User: The target is 2-oxoglutarate ferredoxin oxidoreductase subunit delta, from Acidobacteriota.

Target sequence: MTGEDRKINEEALKRRKKPSKVHHRVHVYENLCKGCGICVAVCPTGTLQLVNNKYSVYGVVAKVDAEEYCIGCKTCEMRCPDFAIRIDEEETNE

Starting antibody Fv, numbered sequentially along each chain: VH: QVQLQESGAEVMKPGASVKISCKATGYTYIYNASEWVKQRPGHGLEWIGEIYPPAGITYYNEKFKGKATFTADTSSNTAYMQLSSLTSEDSAVYYCARTDADDTYWGQGTTLTVSS VL: DIELTQSPATLSVTPGDSVSLSCRASQSIHYILHWYQQKSHESPRLLIKYADELESGIPSRFSGSGSGTDFTLSINSVETEDFGMYFCQQSLGLPLTFGGGTKLEIK

The two are predicted to dock like this:
Amino acid sequence: MTGEDRKINEEALKRRKKPSKVHHRVHVYENLCKGCGICVAVCPTGTLQLVNNKYSVYGVVAKVDAEEYCIGCKTCEMRCPDFAIRIDEEETNE
Amino acid sequence: QVQLQESGAEVMKPGASVKISCKATGYTYIYNASEWVKQRPGHGLEWIGEIYPPAGITYYNEKFKGKATFTADTSSNTAYMQLSSLTSEDSAVYYCARTDADDTYWGQGTTLTVSS
Amino acid sequence: DIELTQSPATLSVTPGDSVSLSCRASQSIHYILHWYQQKSHESPRLLIKYADELESGIPSRFSGSGSGTDFTLSINSVETEDFGMYFCQQSLGLPLTFGGGTKLEIK
């Protein structure tokens, strides 16, 4: 993981303002992810991080680090060039 | 201290192309998106699109697809926007911007005048 | 596209007055809304990020509030340097969009 990847991760952590009231499930399909870092950089709530993965083309992949912060905007899903991310909403009516 | 320096004002004829530059100084982090914004009286601020320089990945506002083309030179920390097939509707001030988690930085603006 | 509608279009005040500027989004943008000031012949300047976080170096007379679709920028005791244009901007969805602006002018 490069110094650039670490900086992306640090900036994402700073965006964690408030946990979401509505639960969202975030899925990263690591076998499709090529570690470009765009999803981590664009997530407004800092839900994702880049992590080492020696089977990746770049040696890194995106990973869900703080799912409770996800607001369900799907920006990461829509911006992923590899279609490696999907957001699902879960209801907790109990 | 981060500064974004845009290229100087341009006067162009219809049908020409122009390339506007945005050089970042005092900034070593190059993989934040470079954003491009158009401003005209009566039309407000319009987002043209963005480029992620290390990967070269671009996103364009649908209104500007085919009009604007983004490139970047990571070695000089400079982003570029080319505008093609210029018309009077392209006369505007063009801003570049970069946002990290702490701050947003704006260029000084590039005034483009397209006249016959 | 997420539309941002600002009101009023123009707000004429005397220095020392307190004012509120409105921004309404066409769909929920949660708190992912930012406020900019732009004076004549200058680049936009970030004032408030994420609805209510004051940017470093911005005077405390500026504050923001709201979430979902309705947002407010407040200026307590307007000073002469505050006159100019104010824009809201959302960064939740693509394309990024700006409001049409509110002109704050001297009465």

Reply: All structures and binding effects here are computed, and none is measured.

User: VH Ile30, in CDR-H1, has no stable contact with the target. Would p.Ile30Lys hurt binding?

Reply: No, it's predicted to help. Lys30 forms a salt bridge with the target's Asp5 and lies against Glu4, hydrogen-bonding to it through its own backbone. A positive charge probably suits this acidic stretch of helix. This variant becomes the reference.

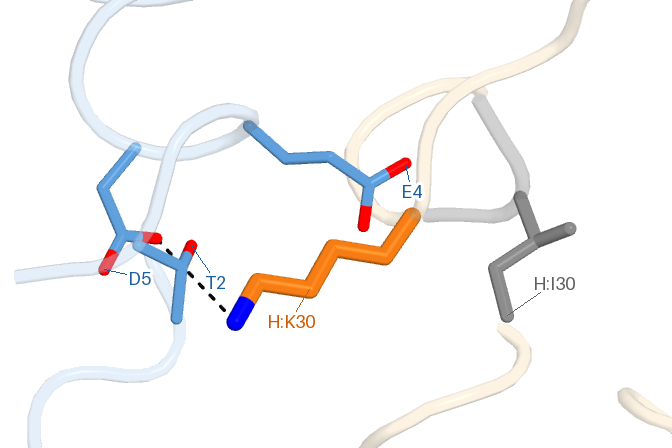
VH p.Ile30Lys near target Glu4 and Asp5, with the old side chain gray, the new one orange and target residues blue. These views use one predicted model apiece and draw its polar contacts as dashes; a bond that most other predictions lack is treated as absent in the text.

User: VH Tyr29 rests against the target's Glu4, Lys7 and Ile8, and VL Leu94 against Arg79. Suppose VH p.Tyr29Leu/VL p.Leu94Phe were introduced. What would happen?

Reply: Predicted binding weakens, so the reference stands. Phe94 still meets Arg79, but Leu29 keeps only Lys7. Leucine may cover too little of the helix, though either replacement could be responsible.

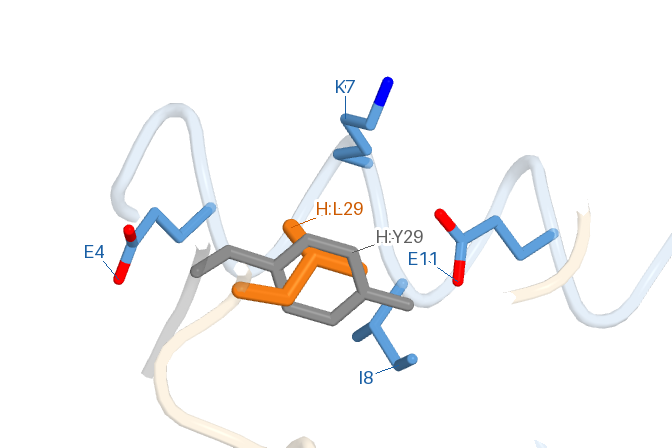
VH p.Tyr29Leu near target Glu4, Lys7 and Ile8.

User: VH Ala55 grazes the target's Cys36 and Tyr58, while VL His30 contacts Ile71 and Cys73. Would VH p.Ala55Val/VL p.His30Tyr be an upgrade?

Reply: Yes, a predicted upgrade, and both carry forward. Val55 settles against Cys36 and Tyr58, and Tyr30 keeps histidine's partners. Fuller nonpolar contact may explain the gain, but this variant can't divide the credit.

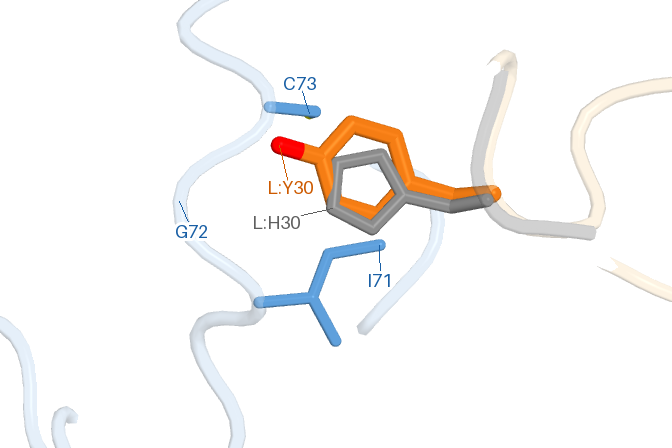
VL p.His30Tyr near target Ile71, Gly72 and Cys73.

User: VH Glu50, in CDR-H2, has no steady target contact in this reference. What is the expected affinity change for p.Glu50Val?

Reply: A large predicted decrease, so Glu50 stays. Val50 makes no contact either, while VH Ile57 loses the target's Cys36 and Ile38, and VL Tyr30 loses Cys73. Glu50 forms a salt bridge with the target's Arg79 in the starting model, so its charge may matter even without a steady pairing.

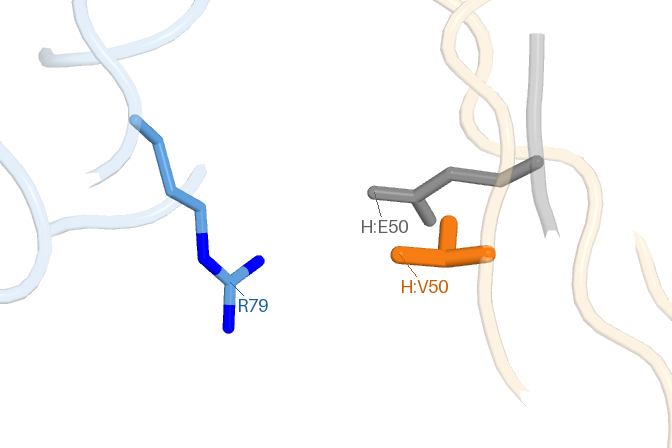
VH p.Glu50Val near target Arg79.

User: VH Tyr29 lines the target's Glu4, Lys7 and Ile8, and VL Tyr31 covers Pro44 and Ile71. They hydrogen-bond to the backbones of Ile8 and Pro44, respectively, and VL Ser91 has a backbone hydrogen bond with Arg79. Give me a call on VH p.Tyr29Asp/VL p.Tyr31His/VL p.Ser91Leu: keep, cut, or indifferent?

Reply: Cut; predicted binding is far worse. All three new residues only skim the target, and those hydrogen bonds disappear. Losing two broad rings probably costs packing, and Asp29 may be repelled by Glu4, but no single cause is isolated.

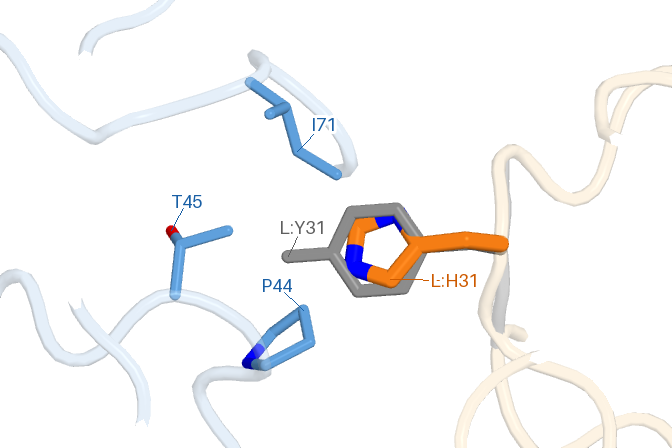
VL p.Tyr31His near target Pro44, Thr45 and Ile71.

User: VH Asp102, in CDR-H3, sits near the target's Glu11, also negative. Would p.Asp102Trp hurt?

Reply: No, the prediction shows no real effect, and Asp102 stays. Tryptophan removes the like-charge pairing and leans on Glu11 and Arg15, but the added contact brings no evident benefit.

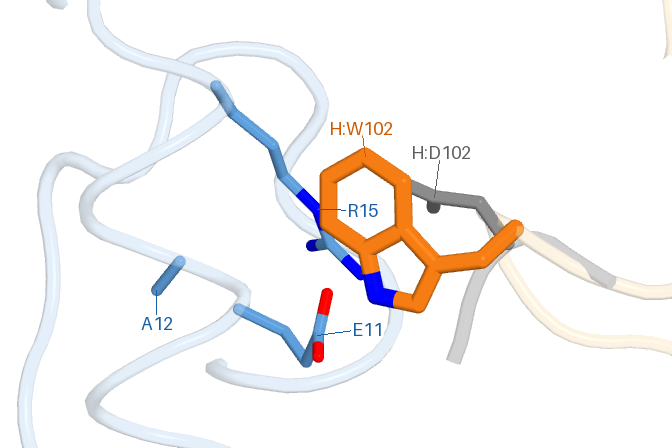
VH p.Asp102Trp near target Glu11 and Arg15.

User: Next door, VH Ala101 brushes the target's Glu11 and Arg15. What would happen with p.Ala101Pro?

Reply: Little change in predicted binding, so the reference holds. Proline makes firmer contact with Arg15, perhaps too small a gain to matter.

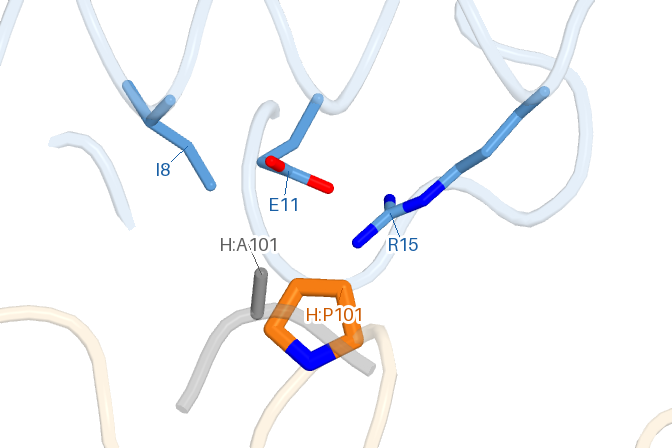
VH p.Ala101Pro near target Glu11 and Arg15.

User: VH Tyr27 only just reaches the target's Glu4 and Lys7. Would swapping in p.Tyr27Ser be an upgrade?

Reply: No, it's predicted to be a wash and isn't kept. Serine has no lasting contact, which suggests the ring contributes little at this edge.

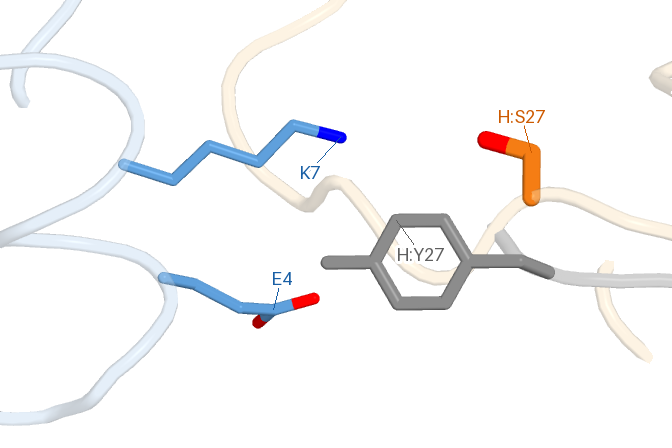
VH p.Tyr27Ser near target Glu4 and Lys7.

User: VH Tyr52 contacts the target's Ile38, and VH Asp100 has no steady partner. VL Leu92 touches Cys73 and makes a backbone hydrogen bond with Arg79. What affinity change is expected for VH p.Tyr52Trp/VH p.Asp100Asn/VL p.Leu92Lys?

Reply: A predicted increase, making this the reference. Trp52 spans Ile38, Ala41 and Val42, while Asn100 remains out of contact. Lys92 keeps Cys73, and its backbone now bonds to Thr75. VH Glu50 also regains its salt bridge with Arg79. The larger ring on a hydrophobic helix face is a plausible cause, though it isn't tested alone.

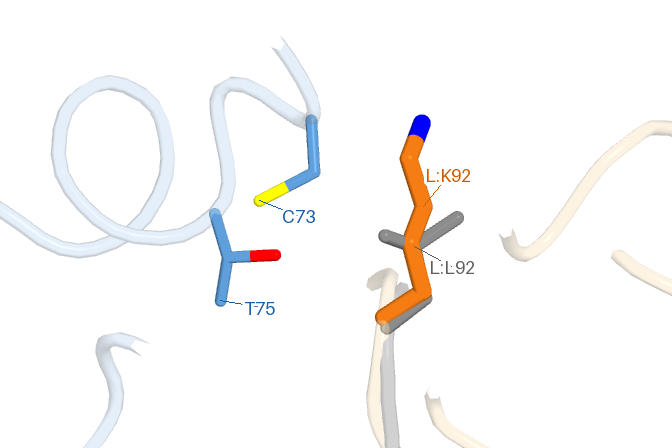
VL p.Leu92Lys near target Cys73 and Thr75.

User: VL Tyr30 lies against the target's Ile71 and Cys73 and hydrogen-bonds to the Gly72 backbone. Keep, cut, or indifferent on the reversion p.Tyr30His?

Reply: Indifferent; computed binding is flat, and Tyr30 remains. Histidine keeps both packing partners without the hydrogen bond, so that bond seems dispensable.

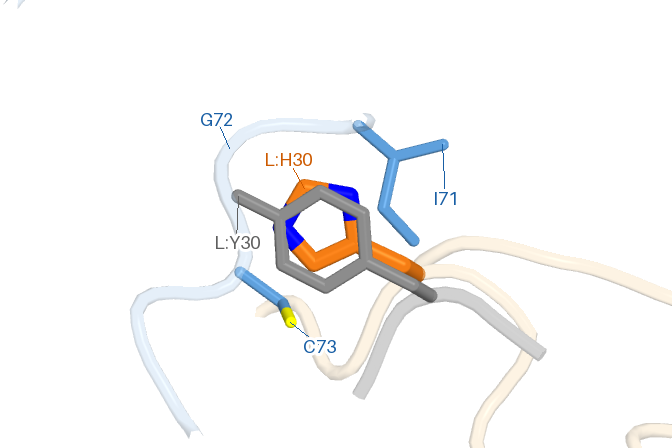
VL p.Tyr30His near target Ile71, Gly72 and Cys73.

User: VH Ile57, in CDR-H2, touches the target's Cys36, Ile38 and Pro81. Would p.Ile57Val hurt?

Reply: No real effect is predicted, and Ile57 stays. The shorter valine loses Cys36 but holds Ile38 and Pro81, which appears to be enough.

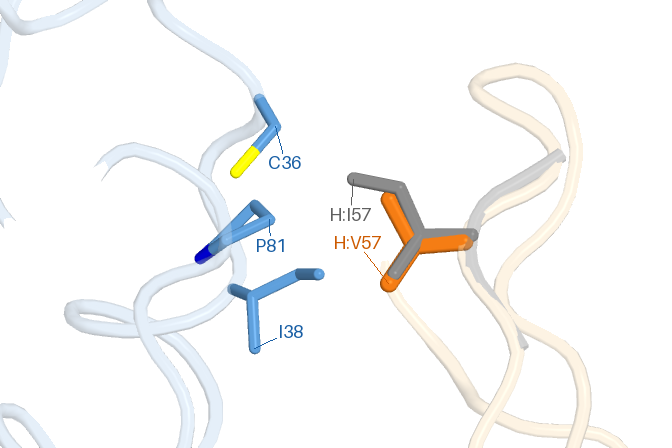
VH p.Ile57Val near target Cys36, Ile38 and Pro81.

User: VL Lys92, in CDR-L3, meets the target's Cys73, and its backbone bonds to Thr75. Suppose it reverted through p.Lys92Leu?

Reply: Predicted binding hardly moves, so the reference is unchanged. Leucine makes the same contacts, and a backbone bond needs no particular side chain. The earlier gain therefore probably comes from VH Trp52, VH Asn100 or both.

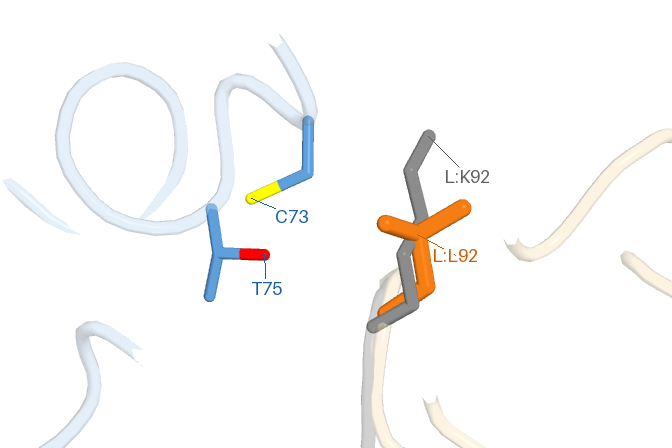
VL p.Lys92Leu near target Cys73 and Thr75.

User: Back to VH Asp102, beside the target's Glu11. Would p.Asp102Gly be an upgrade?

Reply: No, the prediction makes it a wash, and it isn't adopted. Glycine has no stable contact. Since both the smallest and largest residues are tolerated, the like-charge pairing probably costs little.

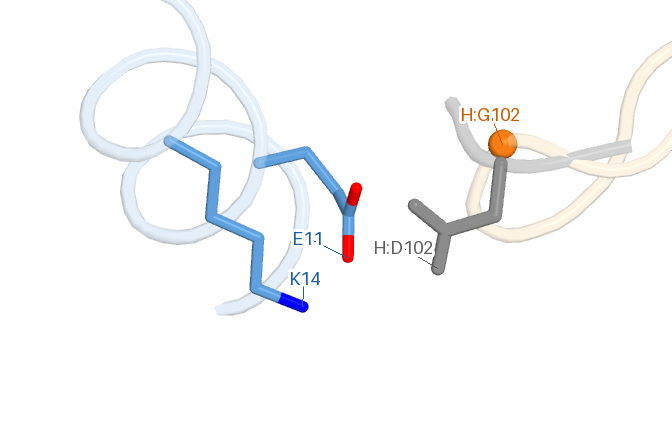
VH p.Asp102Gly near target Glu11 and Lys14.

User: VH Asn32 and Ser34 have no steady target contacts, while VH Ile57 meets the target's Cys36, Ile38 and Pro81. What is the expected affinity change for VH p.Asn32Ser/p.Ser34Ala/p.Ile57Val?

Reply: None to speak of in the prediction, so none is retained. Ser32 and Ala34 stay off the target, and Val57 again gives up Cys36. The two CDR-H1 replacements seem to add nothing to the neutral valine.

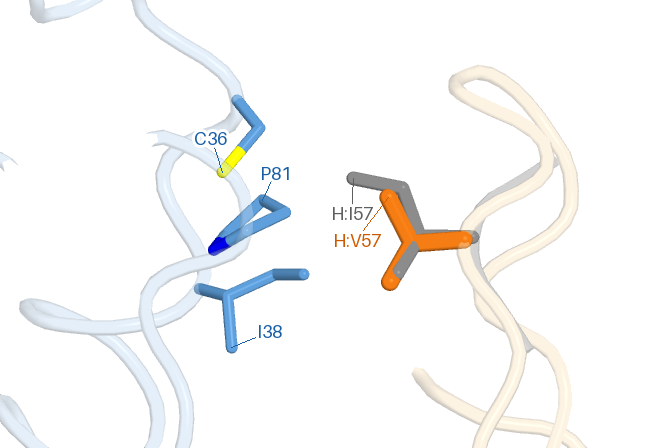
VH p.Ile57Val near target Cys36, Ile38 and Pro81.

User: VH Val55 contacts the target's Cys36 and Tyr58, VH Asp102 is near Glu11, and VL Lys92 meets Cys73 and Thr75. Your call on VH p.Val55Ser/VH p.Asp102Ser/VL p.Lys92Leu?

Reply: Indifferent; predicted binding is level and the reference stands. Ser55 loosens to a light touch, Ser102 hydrogen-bonds to Glu11, and Leu92 keeps lysine's contacts. A loss and a gain may cancel, or both may be minor.

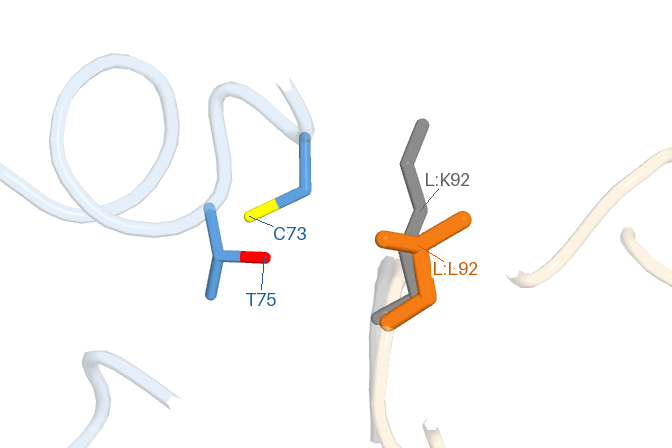
VL p.Lys92Leu near target Cys73 and Thr75.

User: VH Tyr31 touches the target's Glu4, Asp5, Ile8, Gly37 and Leu50, with a hydrogen bond to Asp5. VH Tyr59 lies along Arg79 and bonds to its backbone. Would VH p.Tyr31Met/p.Tyr59Arg hurt?

Reply: Yes, it's predicted to hurt, so both tyrosines stay. Met31 keeps Ile8 and shifts toward Ile38 and Ala41, losing the Asp5 bond. Arg59 bonds to the Met78 backbone but leaves Arg79. Methionine's lack of a hydroxyl, or a positive charge near Arg79, could account for the drop.

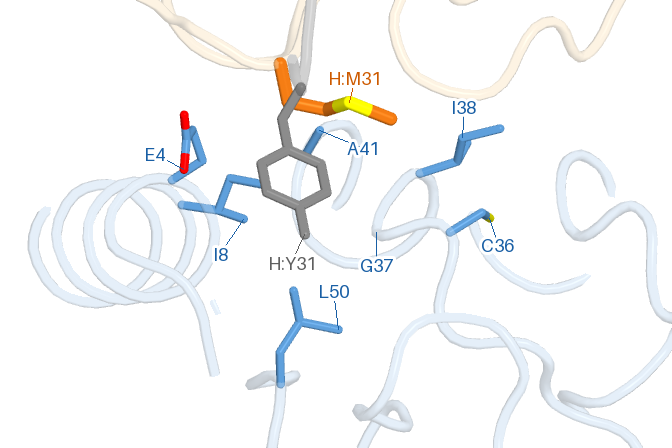
VH p.Tyr31Met near target Glu4, Ile8, Gly37, Ile38, Ala41 and Leu50.

User: VL Ile32 sits against the target's Pro44 and Cys73, and VL Leu94 against Met78 and Arg79. What would VL p.Ile32His/p.Leu94Tyr do?

Reply: It would weaken predicted binding sharply, so it's dropped. His32 loses Pro44 and Tyr94 loses Met78, while VH Glu50 and VH Tyr59 lose their salt bridge and packing with Arg79. A ring at 94 may crowd that arginine, which would fit the earlier Phe94 variant, but neither ring is tested alone.

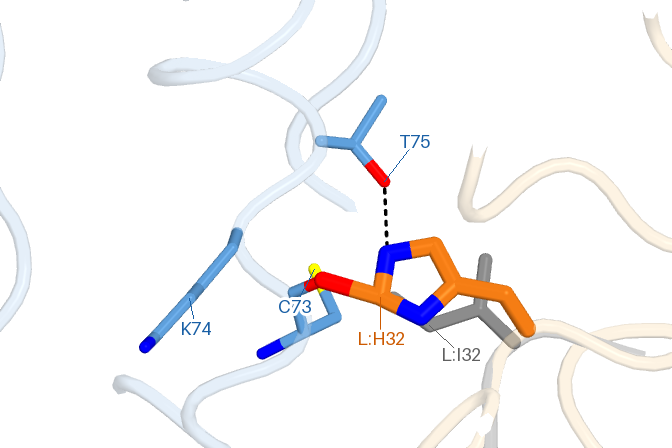
VL p.Ile32His near target Cys73, Lys74 and Thr75.

User: VL Tyr30 contacts the target's Ile71, Cys73 and Gly72 backbone, and VL Leu94 contacts Met78 and Arg79. Would VL p.Tyr30Leu/p.Leu94Ala be an upgrade?

Reply: No, it's a wash by prediction, and the reference stays. Leu30 preserves the packing with Ile71 and Cys73, while Ala94 keeps only Met78. Position 30 apparently needs no ring, and 94 seems to tolerate shrinking.

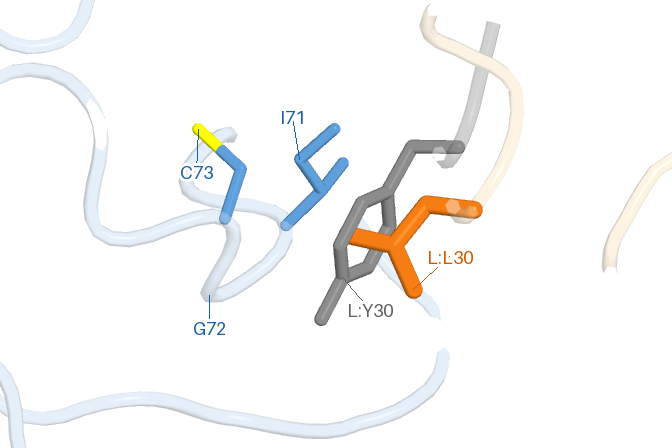
VL p.Tyr30Leu near target Ile71, Gly72 and Cys73.

User: Which design comes out best overall?

Reply: The one carrying VH p.Ile30Lys/p.Tyr52Trp/p.Ala55Val/p.Asp100Asn and VL p.His30Tyr/p.Leu92Lys. It is predicted to bind far better than the start, and its interface is modelled with confidence.

Final sequences: VH: QVQLQESGAEVMKPGASVKISCKATGYTYKYNASEWVKQRPGHGLEWIGEIWPPVGITYYNEKFKGKATFTADTSSNTAYMQLSSLTSEDSAVYYCARTNADDTYWGQGTTLTVSS VL: DIELTQSPATLSVTPGDSVSLSCRASQSIYYILHWYQQKSHESPRLLIKYADELESGIPSRFSGSGSGTDFTLSINSVETEDFGMYFCQQSKGLPLTFGGGTKLEIK

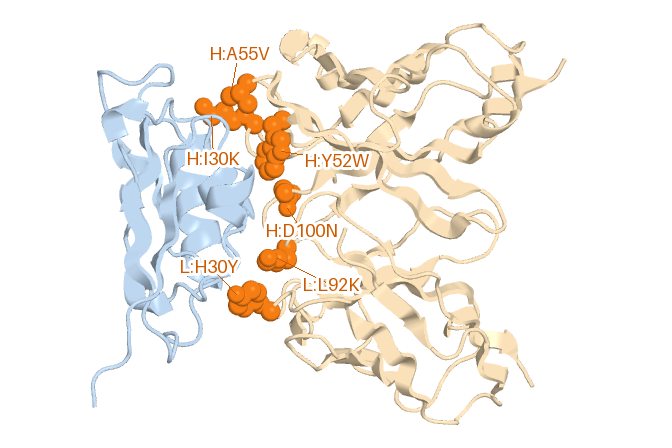
The final complex, with the target pale blue, the binder pale orange and side chains that differ from the start as orange spheres.

User: What does this target want from a binder?

Reply: At the target's helix bearing Glu4, Asp5 and Ile8, the predictions favor lysine at VH 30, flanked by tyrosines at VH 29 and 31. Its hydrophobic patch around Ile38, Ala41, Val42 and Pro81 appears to suit tryptophan at VH 52 and a branched nonpolar residue at VH 57. Its Arg79 is best met by glutamate at VH 50, with tyrosine at VH 59 alongside. Around its Pro44, Ile71 and Cys73, the favored designs keep VL Tyr31 and Ile32, while VL 30 accepts tyrosine, histidine or leucine. VH 27, 101 and 102 and VL 92 tolerate the replacements tried.

The clearest predicted thing to avoid is trading VH Glu50 for an uncharged residue like valine. The predictions also disfavor replacing the tyrosines at VH 29, 31 and 59 or VL 31, and putting rings at VL 32 or 94, though that evidence comes only from combined replacements.